Student: The target is a CinA family protein from Streptosporangiaceae.

Target sequence: MIALLAGRGETVAVAESLTAGLIGAALTTPPGASAAFTGGVLSYATELKRRLLGVPSDLLEREGAVHPGVAAAMAAGVRELTGATYGLAATGVAGPDPQDGKPVGTVHLAVSGPAGRVWHRDLHLNGTREEIRRCTANEAVDLLRAALEPSPEEHSG

Starting binder: FTVRFLVAGGFPYMFVFDDDDLENPLAIVLATMPEIIEKAIRRVFEDSEERAEANIRRFRRLIN

Predicted starting complex, target first:
Amino acid sequence: MIALLAGRGETVAVAESLTAGLIGAALTTPPGASAAFTGGVLSYATELKRRLLGVPSDLLEREGAVHPGVAAAMAAGVRELTGATYGLAATGVAGPDPQDGKPVGTVHLAVSGPAGRVWHRDLHLNGTREEIRRCTANEAVDLLRAALEPSPEEHSG
Amino acid sequence: FTVRFLVAGGFPYMFVFDDDDLENPLAIVLATMPEIIEKAIRRVFEDSEERAEANIRRFRRLIN
């Protein structure tokens, strides 16, 4: 993953909530990751999602932090904050309790890229808190890989 | 909001925004370039240019 970005002269930043840094860790495990990884935001508080990442306050008030539009806004916000080529975001419910009216295992992923392009993925995971967080990190990296593929395939939803 | 800088003499730069007097982390920011941290500080302290500049000056002193 990082080697592909580096070979293209491109960079990535991450915006995490439920995964608490697991996405950034997965991306930066290979040596030389600093060539392609520009930064990350772990945002626990709703107000800092707004201030740091530009997530609209009306969206957060209506839908809570676990929503596909919030994931997309987090990805765009971290991309803009850091100047990265791609922003990658995850928000969801790791448990043990539901959050924002959403059941445990609800996860929304987004990638924001050049020319206003957005990739997204919605997950409904089972497992423990740790299993959900780890699976989310793996799926987030996979979504970024899909966004980097040479064929221009667009997916809605 | 209060700011803690976690500078280990290395890369990336990292800082934590905490709730006042509660020491509960509200957000953590990591960045490979110091100007990203400065931008984040300005965003968090959107209501006080004075506090933003004070924290930016403190950050700059720690990384030199």

Tutor: All structures and binding effects here are computed, not measured.

Student: The first mutant changes binder Pro25 to Ala, Ala40 to Leu and Arg43 to Ile. Pro25 and Ala40 only graze the target, while the helix residue Arg43 touches target Leu52 and Leu81 and pairs with Glu80. Would it hold on more firmly?

Tutor: No, far less firmly, by prediction. Leu40 meets target Leu81, but the salt bridge goes, and binder Val29 and Val44 lose target Leu52. The new branched side chains may unseat the helix.

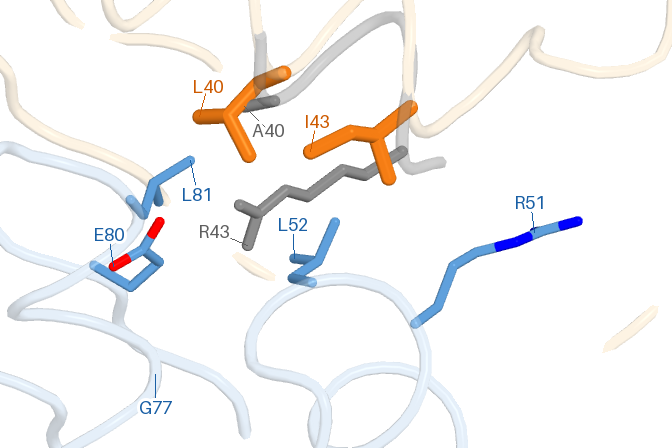
Arg43 to Ile and Ala40 to Leu near target Leu52, Glu80 and Leu81, with old side chains gray, new ones orange and target residues blue. Only one of the repeated predictions is pictured each time, with dashes for its possible hydrogen bonds; only those that persist from model to model count as bonds in the text.

Student: Next come Phe11 to Ser, Leu26 to Met and Ile28 to Tyr. Phe11 has no stable contact; the other two pair their strand backbone with target Leu42, Tyr44 and Ala45. Keep or toss?

Tutor: Toss; predicted binding is much worse. No reliable bound arrangement emerges, so the cause is unclear.

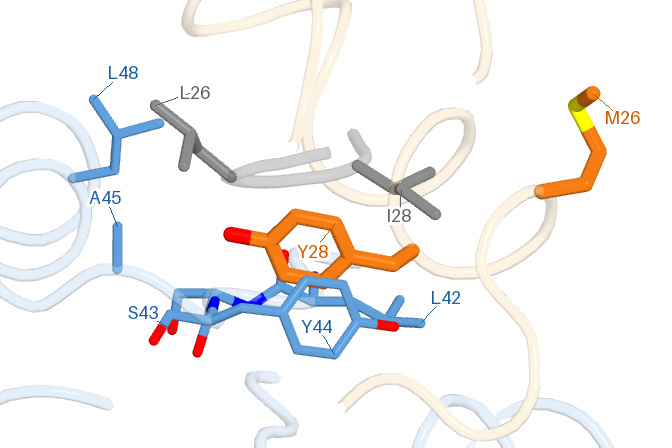
Leu26 to Met and Ile28 to Tyr, overlaid on the parent's pose near target Leu42, Tyr44 and Ala45.

Student: Would Phe11 to Met, Val44 to Ile and Glu46 to Asp hurt? Val44 rests against target Leu48 and Leu52, and the loop residue Glu46 pairs with target Arg50 and Arg51.

Tutor: No, they should help, and this becomes the parent sequence. Ile44 keeps target Leu52, Asp46 pairs only with Arg51, and Met11 has no stable contact. New packing by binder Val16 and Leu30 may contribute, but no single substitution can be credited.

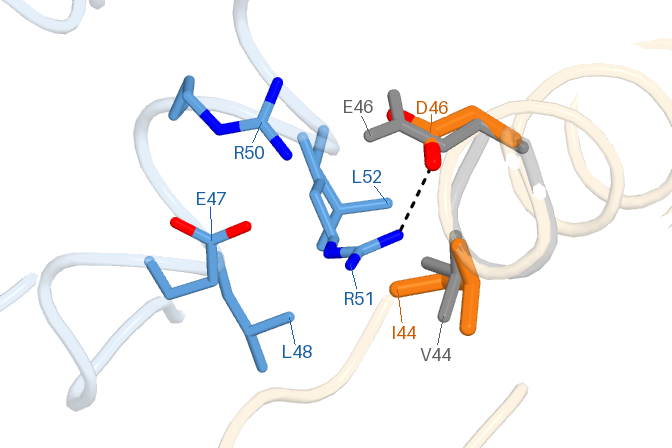
Val44 to Ile and Glu46 to Asp beside target Leu48, Arg50, Arg51 and Leu52.

Student: Phe1 lies against target Leu48 and Arg51. Does Phe1 to Ile give better affinity than the parent sequence?

Tutor: No, predicted affinity is about equal, so Phe1 stays. Ile1 loses those contacts, suggesting they add little.

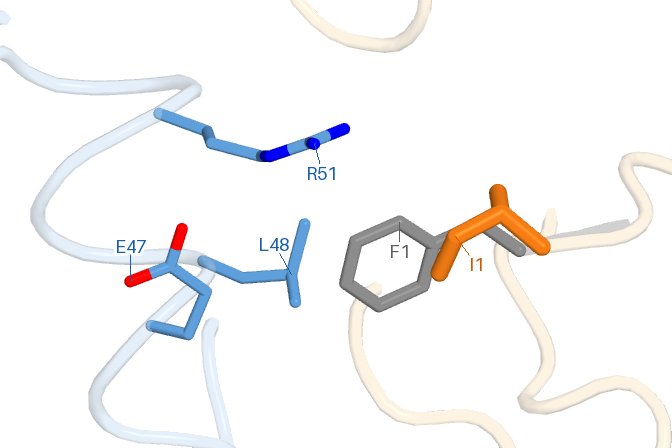
Phe1 to Ile near target Leu48 and Arg51.

Student: Phe45, in a loop, has no lasting target contact. Phe45 to Met would impair recognition: true?

Tutor: True, and severely, in the prediction. Met45 makes no stable contact either, but binder Phe1 and Val16 lose target Leu48 while Phe17 gains it. Perhaps the ring braces the binder's own fold.

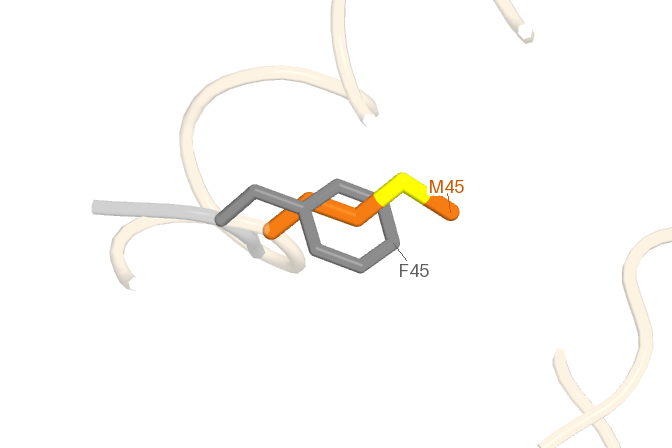
Phe45 to Met, with no target residue close enough to draw.

Student: Asp46 pairs with target Arg51. With Asp46 to Glu, would the binder grip more firmly?

Tutor: Yes, more firmly in the model, making this the parent sequence. Glu46 reaches target Arg50 and Arg51, and binder Asp47 regains Arg51. The longer reach apparently outweighs repulsion from target Glu47.

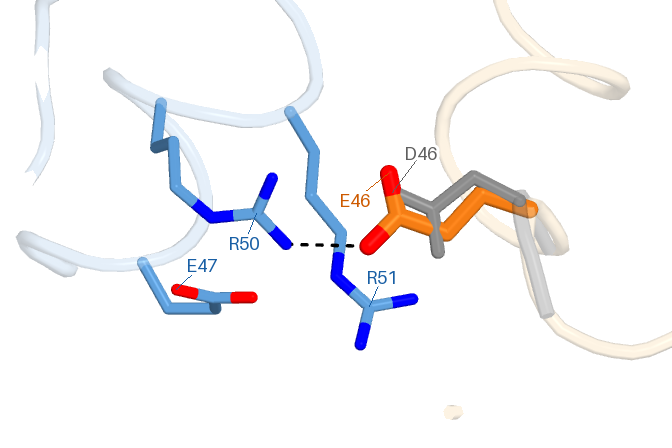
Asp46 to Glu beside target Glu47, Arg50 and Arg51.

Student: Now Val29 to Leu, Leu30 to Thr and Ala31 to Gln, along the pairing strand. Val29 touches target Val41 and Leu52, Leu30 lies on Gly40, and Ala31 brushes Thr38 and Gly39. Keep or toss?

Tutor: Toss; predicted binding worsens. Leu29 keeps its partners and Gln31 adds a hydrogen bond to target Gly40, but Thr30 no longer packs there. Losing that hydrophobic cover may be the cost.

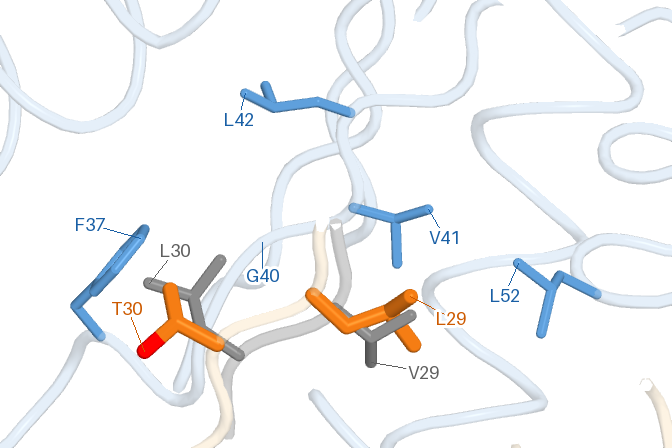
Leu30 to Thr and Val29 to Leu near target Gly40, Val41 and Leu52.

Student: Would Thr32 to Met, Ile36 to Tyr and Asp47 to Gln hurt? The old residues contact target Thr38, Thr82 and Arg51, respectively.

Tutor: Yes, they are predicted to hurt badly. Tyr36 spreads across target Leu81 to Gly83, but Met32 loses a side-chain hydrogen bond and Gln47 loses the salt bridge. Removing charge beside target Arg51 is one plausible cause.

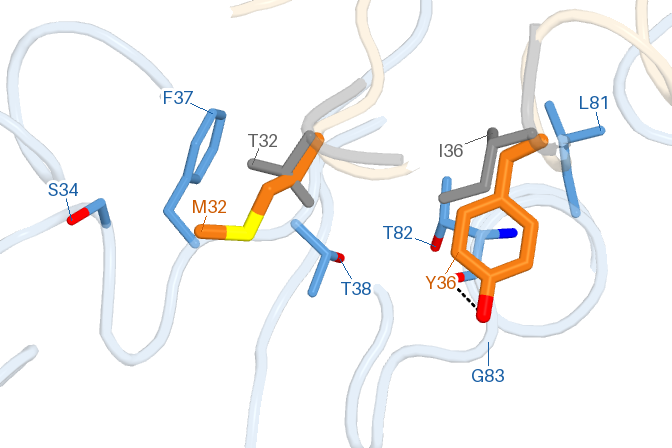
Thr32 to Met and Ile36 to Tyr near target Thr38, Leu81 and Thr82.

Student: Do Phe1 to Tyr, Arg43 to Lys and Ile44 to Val improve affinity? Phe1 touches target Leu48 and Arg51, the other two touch Leu52, and Arg43 also pairs with Glu80.

Tutor: No, computed affinity is about equal, and the parent sequence stands. These conservative swaps preserve most packing. Lys43 misses target Glu80, hinting that this bridge is dispensable.

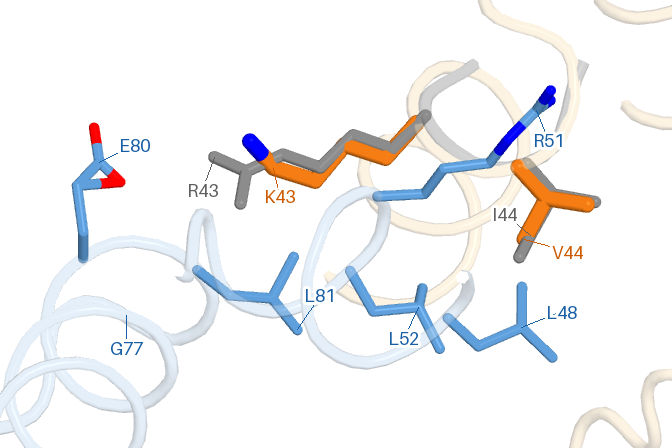
Arg43 to Lys and Ile44 to Val near target Leu52, Glu80 and Leu81.

Student: Consider Pro12 to Tyr, Leu30 to Tyr and Ile44 to Val. Pro12 has no stable contact, Leu30 covers target Gly40, and Ile44 touches target Leu52. These would impair recognition: true?

Tutor: Not true; predicted recognition improves, and all three enter the parent sequence. Tyr30 lies across target Phe37, Gly39 and Gly40. Glycines lack side chains, probably leaving room for a flat ring. Tyr12 has no stable contact but could contribute indirectly.

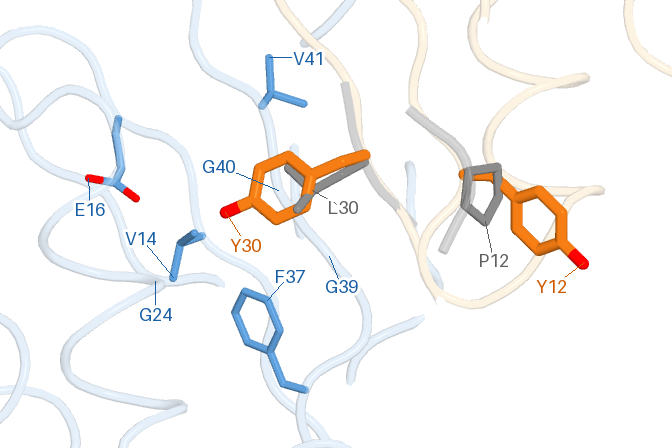
Leu30 to Tyr and Pro12 to Tyr, with target Phe37, Gly39 and Gly40.

Student: With Ile28 to Ala, Tyr30 to Ile and Arg43 to Ser, would it hold more firmly? Ile28 sits on target Leu42, Tyr30 on the glycine patch, and Arg43 on target Leu52 and Leu81.

Tutor: No, the expected hold is far weaker, with no dependable pose. Shrinking two strand side chains together may remove too much packing.

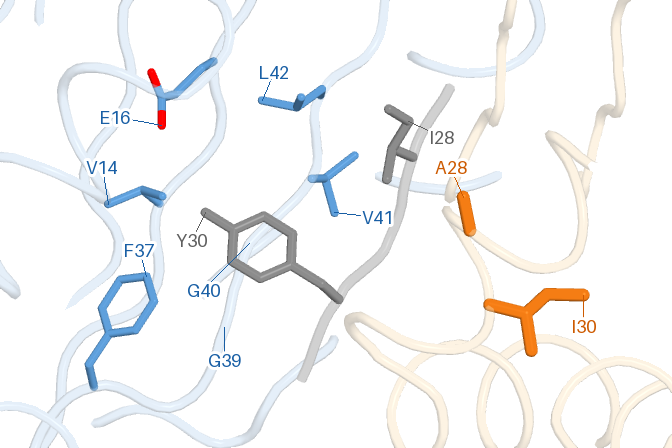
Tyr30 to Ile and Ile28 to Ala, overlaid on the parent's pose near target Phe37, Gly40 and Leu42.

Student: What about Arg43 to Ala alone, given arginine's contacts with target Leu52, Glu80 and Leu81? Keep or toss?

Tutor: Either; predicted binding barely changes, and Arg43 stays. Ala43 touches only target Leu52. Losing arginine's contacts therefore seems insufficient to explain the earlier setbacks involving this position.

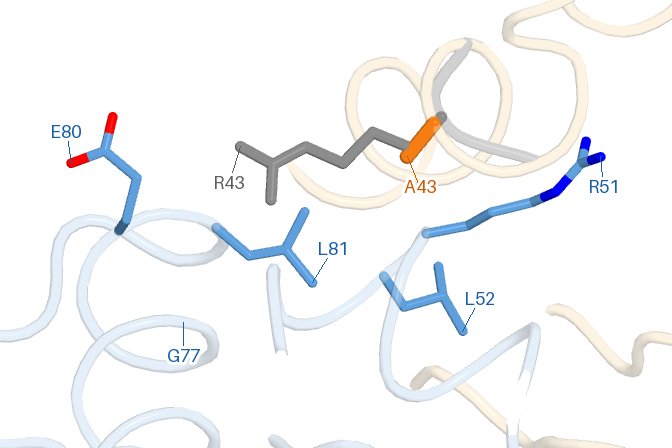
Arg43 to Ala near target Leu52, Glu80 and Leu81.

Student: Would Ala31 to Gly, Thr32 to Ile and Arg43 to Lys hurt? Ala31 grazes target Thr38 and Gly39, Thr32 bonds to Thr38 through its backbone, and Arg43 pairs with Glu80.

Tutor: No, likely no real effect, and the parent sequence remains. Lys43 reaches target Glu80 here, and Ile32 keeps the backbone bond, which needs no particular side chain.

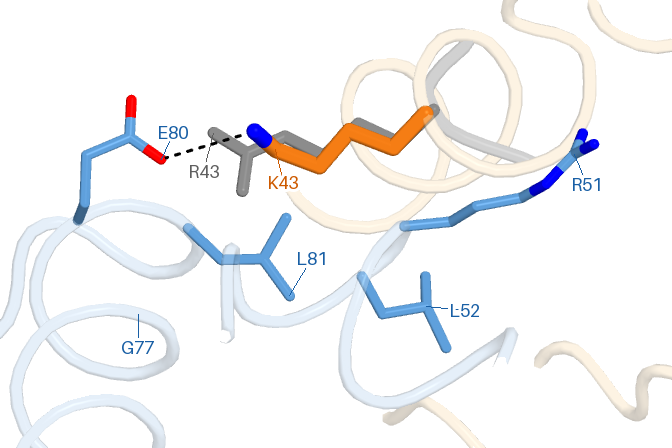
Arg43 to Lys beside target Leu52, Glu80 and Leu81.

Student: Do Leu26 to Phe, Ile28 to Tyr and Glu46 to Thr give better affinity? Leu26 touches target Ala45 and Leu48, Ile28 touches Leu42, and Glu46 pairs with Arg50 and Arg51.

Tutor: No, predicted affinity is poorer, so they are dropped. Both rings preserve the strand pairing and packing, but Thr46 only skims target Arg51. The lost salt bridges are the likeliest reason.

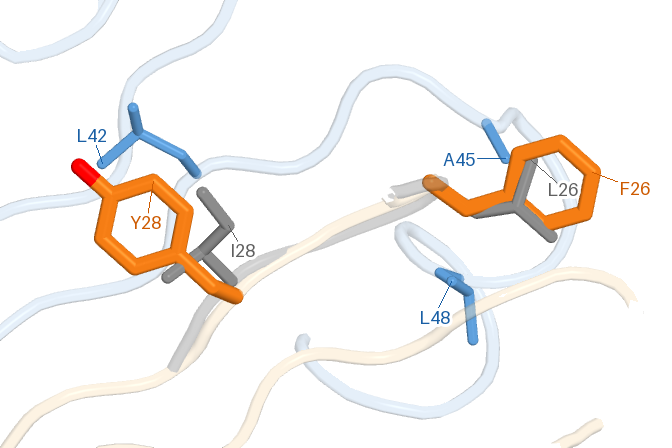
Leu26 to Phe and Ile28 to Tyr against target Leu42, Ala45 and Leu48.

Student: Take Leu26 to Ile, Ala27 to Glu and Lys39 to Tyr. Leu26 and Ala27 touch target Leu48, while Lys39 meets target Glu80 and Leu81. These would impair recognition: true?

Tutor: True; predicted recognition falls sharply, and no convincing complex forms. A charge pressed against hydrophobic target Leu48 could be responsible, though the other substitutions may matter too.

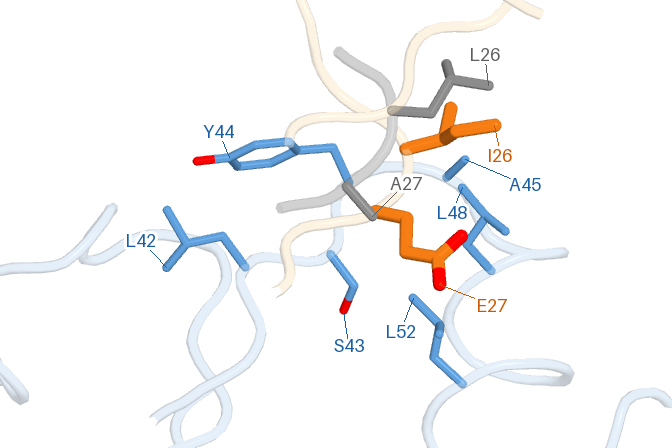
Leu26 to Ile and Ala27 to Glu, overlaid on the parent's pose near target Tyr44, Ala45 and Leu48.

Student: With Ala27 to Pro, Thr32 to Val and Glu46 to Asp, would it hold more firmly? The old residues contact target Leu48, Thr38 and the two arginines, respectively.

Tutor: No, much less firmly, by prediction. Pro27 adds packing, but binder Leu26 loses its backbone bonds to target Tyr44 and Ala45, and Asp46 misses target Arg50. Proline's rigid ring probably distorts the strand.

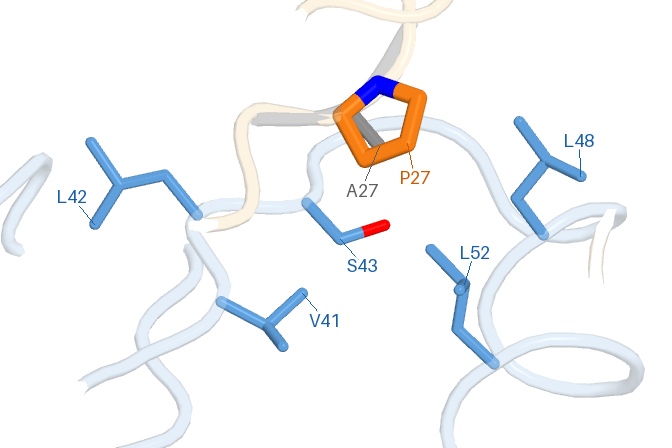
Ala27 to Pro near target Ser43, Leu48 and Leu52.

Student: Which design is best overall?

Tutor: The one whose net substitutions are Phe11 to Met, Pro12 to Tyr and Leu30 to Tyr. It is predicted to bind far better than the start, in a confidently modelled complex where Met11 also touches target Phe37.

Final binder: FTVRFLVAGGMYYMFVFDDDDLENPLAIVYATMPEIIEKAIRRVFEDSEERAEANIRRFRRLIN

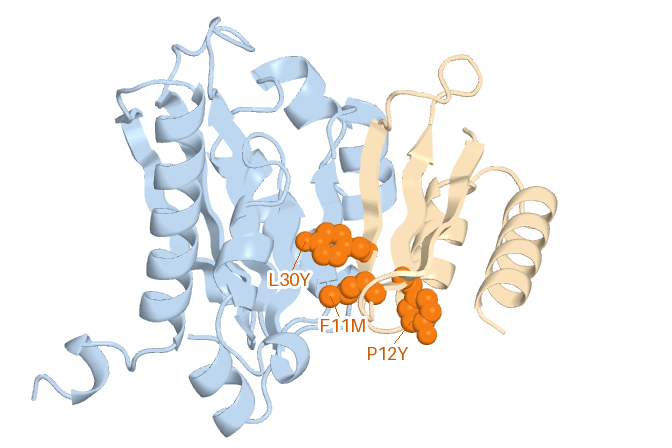
The final complex, with the target pale blue, the binder pale orange and side chains that differ from the start as orange spheres.

Student: What does this target want from a binder?

Tutor: The predictions favor an undistorted strand, with binder positions 26, 28, 30 and 32 bonding to the target backbone between Thr38 and Ala45. They favor hydrophobic Leu26, Ile28 and Val29, a small Ala27, and an aromatic ring at 30 over target Phe37 and the glycines. Binder Val44 covers target Leu52, while Glu46 and Asp47 supply negative charge for the target's arginines. Positions 1 and 43 look more tolerant.

Avoid replacing Phe45 with methionine or shortening Glu46. On the weaker evidence of combined substitutions, also avoid proline or charge at 27, shrinking 28 and 30, and neutralizing 46 or 47.